Biochemist: The site on this DUF4783 domain-containing protein from Gammaproteobacteria combines an exposed strand edge, hydrophobic helix surfaces and scattered charges. How does a minibinder satisfy backbone hydrogen bonds and cover nonpolar surface without stranding a polar group?

The target sequence is: MKNLYIILLFALSLNVYAEQSEKLEQLVKPVFELIEKGKYKNIASTALSKGAAIKYISPADLEQVDGEFENYFKIFGNYYSYKLIHEQGLKGDYWARWYLLKFERQPVVLYFEFYKPNDKWNVNALEIKTDIDDKIEEAGDYKISVIGLEDES

The starting binder, with 89 residues, is: SNLVRIDYRVAVEDLDYVLRKLREIVLEKGVLTFPFEIPAGPDGYTPEEVIRAVREVFADLPQFEVRVEARLSESGRFVEVLIRVRRRQ

Predicted structure:
């Protein structure tokens, strides 16, 4: 019966995804531990410390970015919580995660890009985004603009 | 570069709050580099208005050198701002 074959292929895919997810959680956990403790001085350096990205940024530039992260987090007000809001990519090779950080004054998106060039996942890029309200408005406006237009035959 | 990016967009109504927080940071750390953008146009700011607001917030702190650069974004929708503060020698 084809259903058993499909179920087996689905179970194998879940194992690959679970291993990937475990590794990515290990990479982000130190960053979120700092944020949850209100320790904002080393966010970018902690995120990039175990990966190849450190090779592409000078220590002085990294220190400047860490200072910028600290300054932004001080503006956002008290930290409350985070949640993963979206993830996508090429399973096993290249992945991205968008985390919503809930601060007292505003929502903030912390974006991670991950890459597995050989056998080890690394943080490849990190970004703070503060335009989630604009993105939600744009998506909503788009949906309204296409109401009733999906079938014009 | 693509490795680390900070895209901070300040809402029109938050400029005063943000600048006052930056003043607190300067008083604490003695140094600041802070890029951000804020809406331009009829409902927003001009570069000159942002420059004036920054200078006013730091006007009572002559011990610091304040440099502010502001320009319209390529689209004209935002004022792109860079604030740099350091203690005078």
């Amino acid at each position: 019966m084809k259903n058993l074959y499909i179920i087996l292929l689905f179970a194998l895919s879940l194992n690959v995804y679970a291993e990937q997810s475990e590794k990515l959680e290990q990479l982000v956990k130190p960053v979120f531990e700092l944020i949850e403790k209100g320790k904002y001085k080393n966010i970018a350096s902690t995120a990039l410390s175990k990966g190849a990205a450190i090779k592409y940024i000078s220590p002085a530039d990294l220190e400047q970015v860490d200072g910028e992260f600290e300054n932004y987090f001080k503006i956002f007000g008290n930290y409350y919580s985070y949640k993963l809001i979206h993830e996508q990519g090429l399973k096993g090779d290249y992945w991205a995660r968008w985390y919503l950080l809930k601060f007292e004054r505003q929502p903030v998106v912390l974006y991670f890009e991950f890459y597995k060039p050989n056998d080890k996942w690394n943080v490849n890029a990190l970004e703070i985004k503060t335009d989630i309200d604009d993105k939600i408005e744009e998506a909503g406006d788009y949906k309204i603009s296409v109401i009733g237009l999906e079938d014009e035959s | 570069s693509n490795l680390v990016r900070i895209d901070y967009r300040v809402a029109v109504e938050d400029l005063d709050y943000v600048l006052r927080k930056l003043r607190e940071i300067v008083l604490e750390k003695g140094v600041l580099t802070f890029p951000f953008e804020i809406p331009a146009g009829p409902d927003g700011y001009t570069p000159e208005e942002v420059i004036r607001a920054v200078r006013e917030v730091f006007a009572d702190l002559p011990q610091f050198e304040v440099r502010v650069e502001a320009r319209l974004s390529e689209s004209g929708r935002f004022v792109e701002v860079l604030i740099r503060v350091r203690r005078r020698q």

Structural biologist: All structures and effects here are computed, by comparing predicted complexes, and none is measured. Initially, the binder's first strand pairs with the target's strand at Leu126 and Ile128. Its first helix and second strand meet the target helix bearing Asn71, Tyr72 and Ile75.

Biochemist: The first step is V4F, in the binder's first strand. What happens?

Structural biologist: It is expected to enhance affinity. Val4 touches the target's Val65 and Phe69. Phe4 keeps both and also reaches Ala44, Leu48, Ile57, Leu62 and Leu126, apparently filling a hydrophobic pocket too deep for valine. This becomes the working design, against which the next edit is judged.

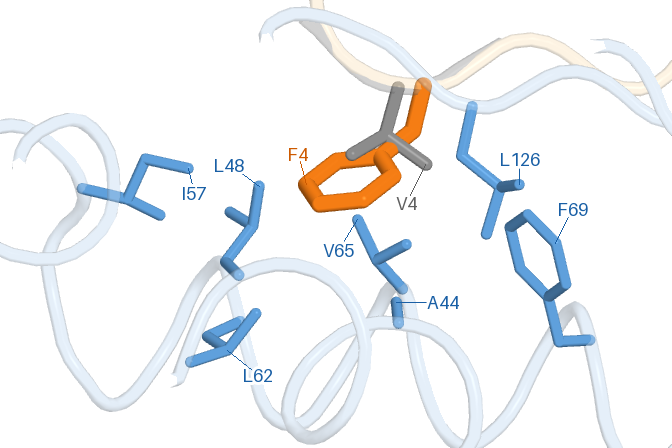
V4F with target Leu48, Ile57, Val65, Phe69 and Leu126; close-ups show the old side chain in gray, the new in orange and target residues in blue. Each close-up shows one of several predicted models, with close polar atoms joined by dashes; the description keeps to bonds found in a majority of the models.

Biochemist: What about Y17Q, in the binder's first helix?

Structural biologist: That is a large predicted loss. Tyr17 hydrogen-bonds to the backbone of target Ile75 and lies against Arg105, whereas glutamine only grazes Arg105. Binder Tyr8 and Asp14 gain contacts with that arginine, and binder Lys21 with Ile75, but these seem poor substitutes for a ring that holds a hydroxyl in place. Tyr17 stays.

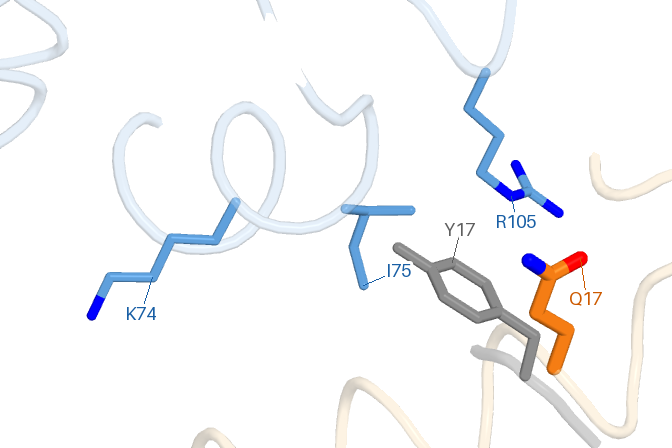
Y17Q with target Lys74, Ile75 and Arg105.

Biochemist: And L3R, back in the first strand?

Structural biologist: This variant is predicted to bind more tightly. Arg3 preserves leucine's contact with target Ile57 and its backbone pairing with Leu126. It adds contacts with Ala53 and Ala125, and hydrogen bonds to Asn124. A long aliphatic stem with a polar tip probably suits this mixed surface. Arg3 joins Phe4 in the working design.

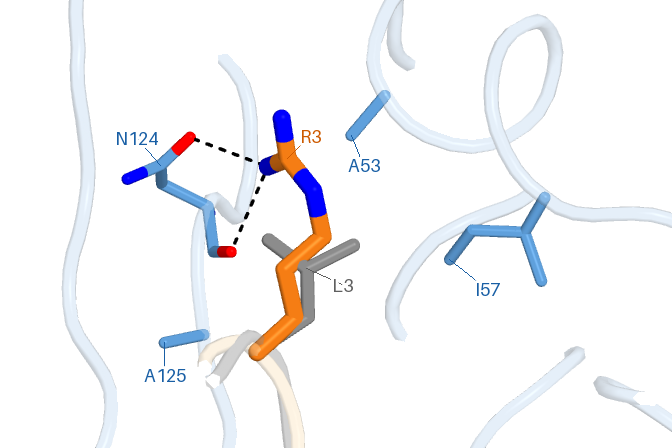
L3R with target Ala53, Ile57, Asn124 and Ala125.

Biochemist: How does Y17Q fare now that Arg3 is present?

Structural biologist: Again it is expected to reduce affinity sharply. Gln17 now hydrogen-bonds to target Arg105, but tyrosine's packing against Ile75 and Arg105 disappears, along with its bond to the Ile75 backbone. Binder Lys21 and Leu22 pick up contact with Ile75, seemingly without making up the difference. The tyrosine is retained.

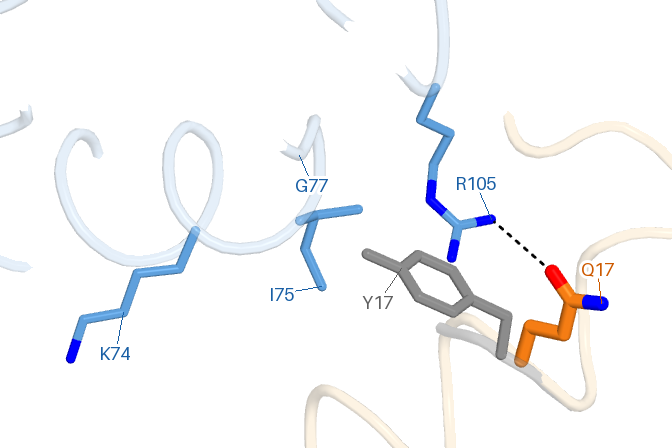
Y17Q with target Lys74, Ile75, Gly77 and Arg105.

Biochemist: Further along that helix, what does L22W do?

Structural biologist: It is expected to make a much weaker binder. Leu22 only brushes target Ile75. Tryptophan makes fuller contact, while binder Phe34 loses touch with Asn71. The bulky indole may disturb neighboring side chains, though these contacts hardly explain so large an effect. Leu22 remains.

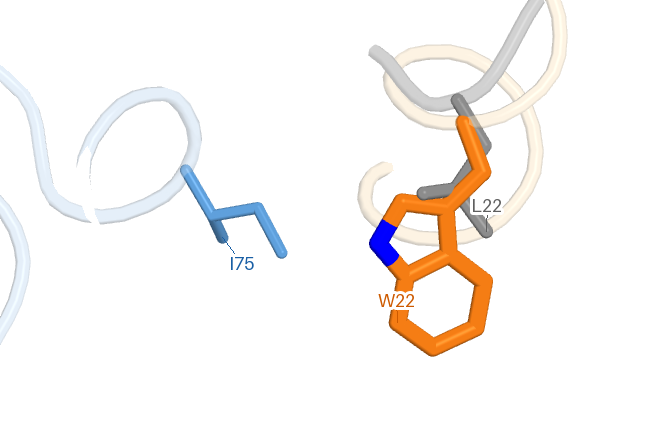
L22W with target Ile75.

Biochemist: Suppose the first strand takes R3T?

Structural biologist: The prediction is weaker binding. Thr3 maintains the backbone pairing with target Leu126, still touches Ile57 and adds Leu48. However, it gives up Ala53, Ala125 and the hydrogen bonds to Asn124. Threonine generally suits strands, but like leucine it probably lacks arginine's polar reach. The working design keeps Arg3.

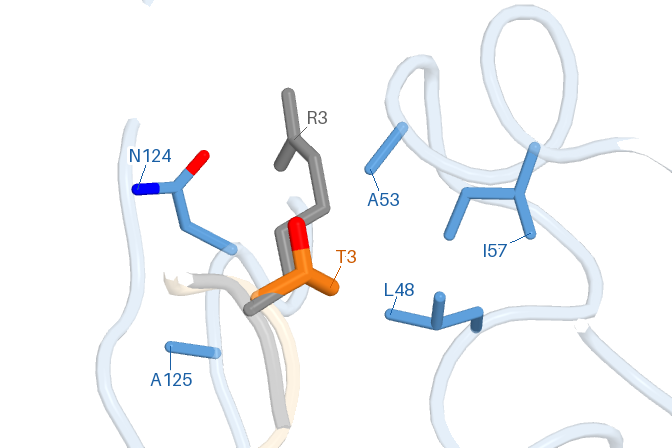
R3T with target Leu48, Ala53, Ile57, Asn124 and Ala125.

Biochemist: What comes of K29R, in the binder's first helix?

Structural biologist: A large predicted loss, despite the conserved charge. Both side chains form a salt bridge with target Glu70 and a hydrogen bond to Asn71, but arginine also comes close to the positive Lys74. Repulsion may contribute, although later models put Lys29 near Lys74 too, so it is an incomplete explanation. The edit is dropped.

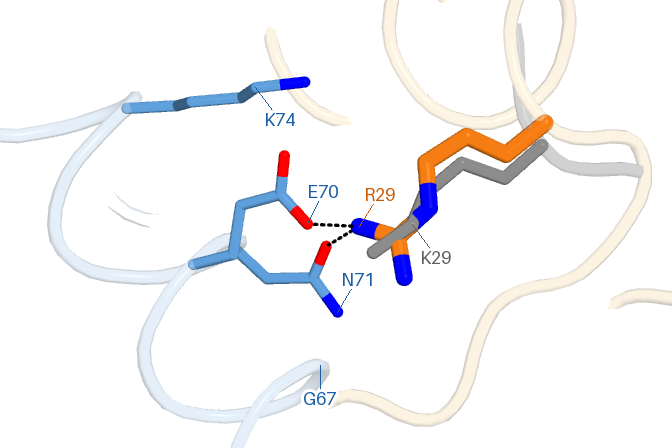
K29R with target Gly67, Glu70, Asn71 and Lys74.

Biochemist: The next step is F4Y, in the first strand. What does a hydroxyl do there?

Structural biologist: It is expected to reduce affinity. Tyr4 holds on to target Ile57 and Val65, but loses Ala44, Leu48, Leu62, Phe69 and Leu126. Burying a hydroxyl without a partner is costly, which may keep the ring from settling into the pocket. Phe4 stays.

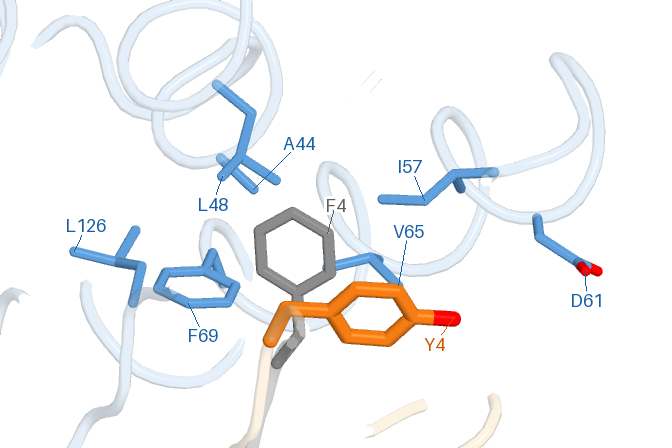
F4Y with target Ala44, Leu48, Ile57, Val65, Phe69 and Leu126.

Biochemist: And the same substitution in the binder's second strand, F34Y?

Structural biologist: That design is predicted to bind more weakly. Phe34 rests against target Asn71, Tyr72 and Ile75. Tyrosine keeps Asn71 and Tyr72 but leaves Ile75, which binder Lys21 now touches. The hydroxyl gains no hydrogen bond to the target, so it may be polarity without a payoff. Phe34 is kept.

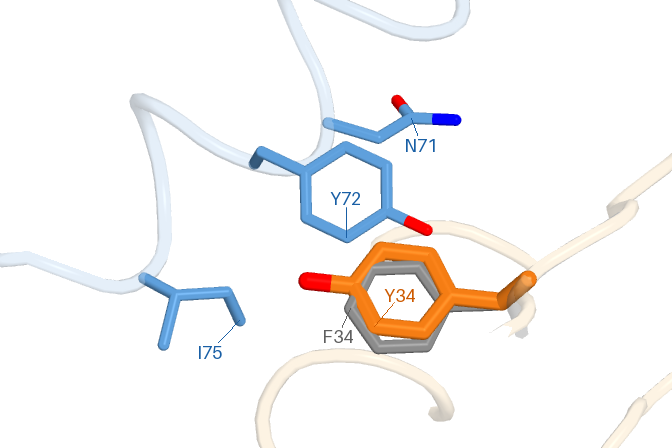
F34Y with target Asn71, Tyr72 and Ile75.

Biochemist: How about Y8Q, in the loop after the first strand?

Structural biologist: Predicted affinity falls steeply. Tyr8 nestles among target Tyr72, Ile75, Phe76 and Thr130. Glutamine still touches Tyr72 and hydrogen-bonds to Thr130, and binder Pro35 gains contact with Tyr72, but this position no longer covers Ile75 or Phe76. A small amide seems unable to replace the broad aromatic face, and Tyr8 remains.

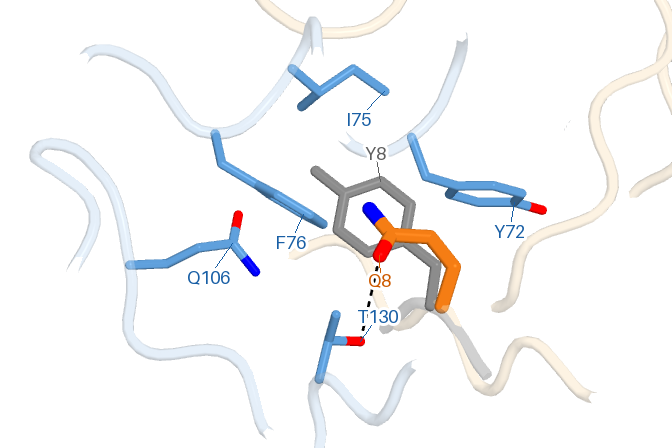
Y8Q with target Tyr72, Ile75, Phe76, Gln106 and Thr130.

Biochemist: Near the binder's amino terminus, what is the effect of N2P?

Structural biologist: It is expected to be a stronger binder. Asn2 scarcely reaches target Ala125, whereas proline sits against Leu48, Ala53, Tyr56 and Ile57. Binder Arg3 also rearranges, trading its Ala53 contact and earlier Asn124 bonds for backbone pairing with Asn124 and a salt bridge to Glu113. The compact ring plausibly covers a hydrophobic patch while steadying the start of the strand. Pro2 enters the working design.

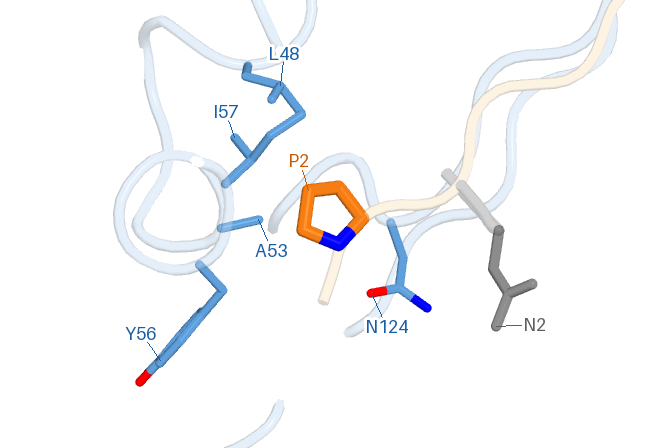
N2P, with the old binder laid onto the new pose, beside target Leu48, Ala53, Tyr56 and Ile57.

Biochemist: What follows from I6W, in the first strand?

Structural biologist: Much weaker predicted binding. Ile6 fits between target Glu68, Phe69, Tyr72 and Ile128. Tryptophan adds a hydrogen bond to Tyr72 but loses Ile128. Binder Arg5 gains a salt bridge to Glu127, yet binder Asp7 loses its backbone pairing with Thr130. I infer that the extra bulk loosens this end of the paired strands. Ile6 stays.

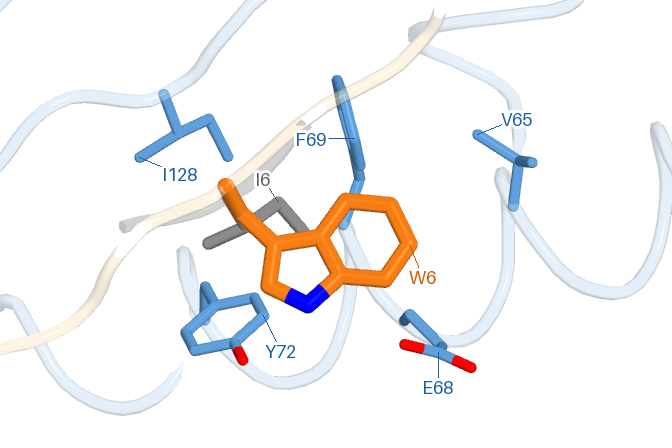
I6W with target Val65, Glu68, Phe69, Tyr72 and Ile128.

Biochemist: And P2L, in the binder's opening loop?

Structural biologist: That is a predicted loss. Leucine retains target Leu48 and Ile57 and adds Asn124, but lets go of Ala53 and Tyr56, while binder Arg3 gains a salt bridge to Glu127. Since both asparagine and leucine trail proline, its shape or rigidity probably matters beyond hydrophobicity. Pro2 carries on.

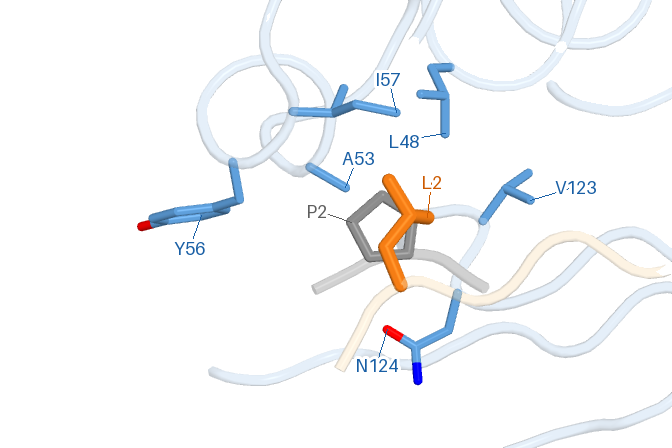
P2L with target Leu48, Ala53, Tyr56, Ile57 and Asn124.

Biochemist: This step combines Y8M in a loop, Y17R in the first helix and F34W in the second strand. What results?

Structural biologist: Together they are expected to reduce affinity greatly. Met8 preserves tyrosine's partners. Arg17 keeps the bond to the target's Ile75 backbone but loses the packing there, and brings positive charge beside Arg105, whose salt bridge with binder Asp14 disappears. Trp34 loses target Asn71. Repulsion is a plausible cause, but no edit can be singled out, and none is kept.

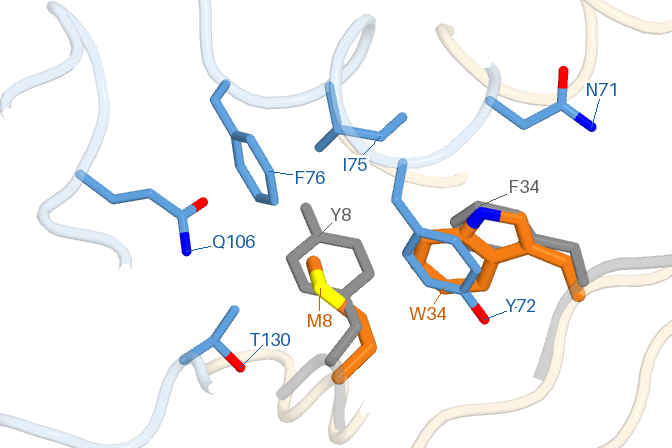
Y8M and F34W with target Asn71, Tyr72, Ile75, Phe76 and Thr130.

Biochemist: What about S1H, A11P and E74R together, all in binder loops?

Structural biologist: The combination is a predicted gain. His1, like serine, only skims target Tyr56 and Asn124. Pro11 meets Gln106, where alanine had no lasting contact, and the backbone of binder Arg9 gains a hydrogen bond to that glutamine. Binder position 74 has no steady target partner before or after. Proline might organize the loop, but the credit cannot be divided. All three enter the working design.

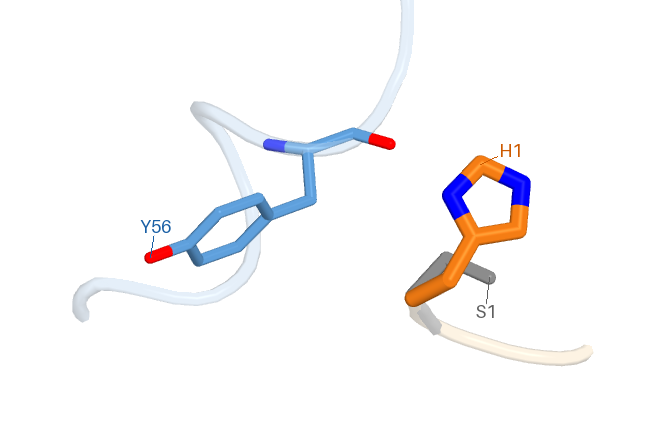
S1H with target Tyr56.

Biochemist: How does I25R, in the first helix, turn out?

Structural biologist: It is predicted to bind more weakly. Ile25 leans on target Asn71. Arginine hydrogen-bonds there and forms a salt bridge with Glu70, but also lies against the positive Lys74. Binder Lys29 loses its own Glu70 bridge and approaches target Lys41, while binder Phe4 and Leu22 lose Leu62 and Ile75, respectively. The new charge seems to displace an existing pairing and add repulsion. Ile25 stays.

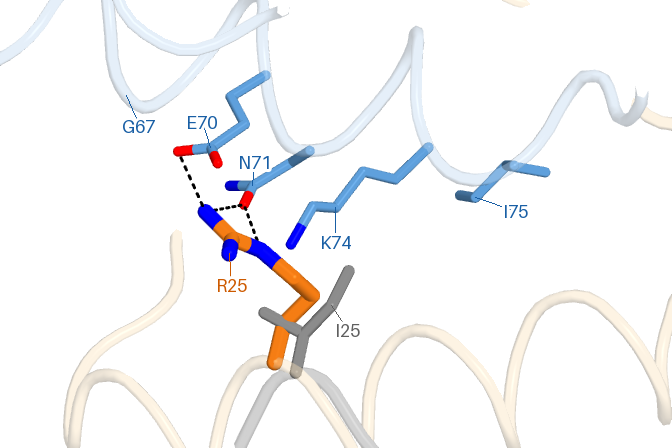
I25R with target Glu70, Asn71, Lys74 and Ile75.

Biochemist: And F34L, in the second strand?

Structural biologist: Predicted affinity is essentially unchanged. Leu34 keeps target Tyr72 but loses Asn71 and Ile75. Binder Ile25 gains Lys74, and binder Phe4 loses Leu62. Since leucine gives up Ile75 without a clear cost, tyrosine's predicted penalty here more likely reflects its hydroxyl or size. The working design retains Phe34.

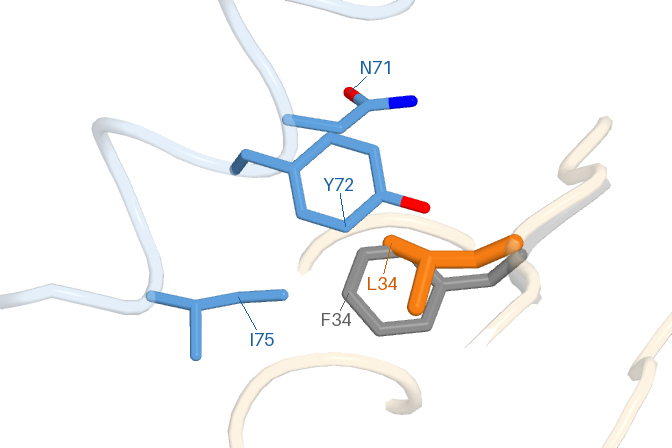
F34L with target Asn71, Tyr72 and Ile75.

Biochemist: Which design comes out best overall?

Structural biologist: The one carrying S1H, N2P, L3R, V4F, A11P and E74R. It is predicted to bind far more tightly than the start, and its interface is modelled with confidence.

Its sequence is: HPRFRIDYRVPVEDLDYVLRKLREIVLEKGVLTFPFEIPAGPDGYTPEEVIRAVREVFADLPQFEVRVEARLSRSGRFVEVLIRVRRRQ

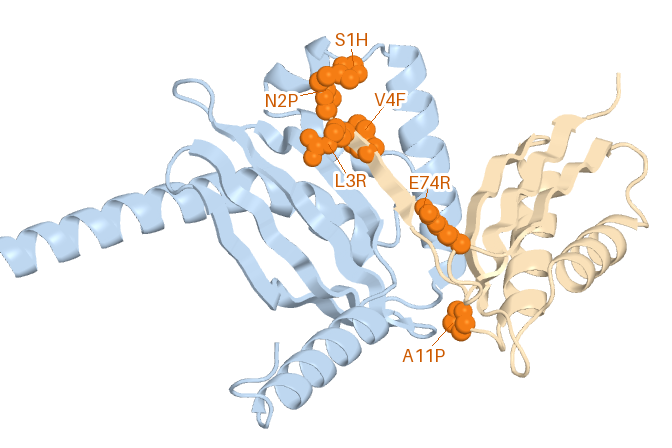
The final complex, with the target pale blue, the binder pale orange and side chains that differ from the start as orange spheres.

Biochemist: So what does this target want from a binder?

Structural biologist: The predictions favor a strand paired along target Asn124 to Thr130, with closely fitted side chains. On the binder, that means proline at 2 against the patch around Tyr56, a long positive side chain at 3 reaching Glu113, phenylalanine at 4 in the hydrophobic pocket, and a compact isoleucine at 6.

Around target Ile75, they favor binder Tyr8 for nonpolar cover and Tyr17 for both packing and a backbone hydrogen bond. Position 34 accepts phenylalanine or leucine. Binder Asp14, Glu28, Lys29 and Arg9 supply salt bridges to target Arg105, Lys74, Glu70 and Asp134, respectively, though their individual contributions are not isolated.

They disfavor hydroxyl-bearing rings at binder positions 4 and 34, tryptophan at 6 or 22, glutamine at 8 or 17, and arginine at 25 or 29, near target Lys74. A new hydrogen bond or salt bridge tends to be a poor trade in these models when it costs existing packing or backbone pairing.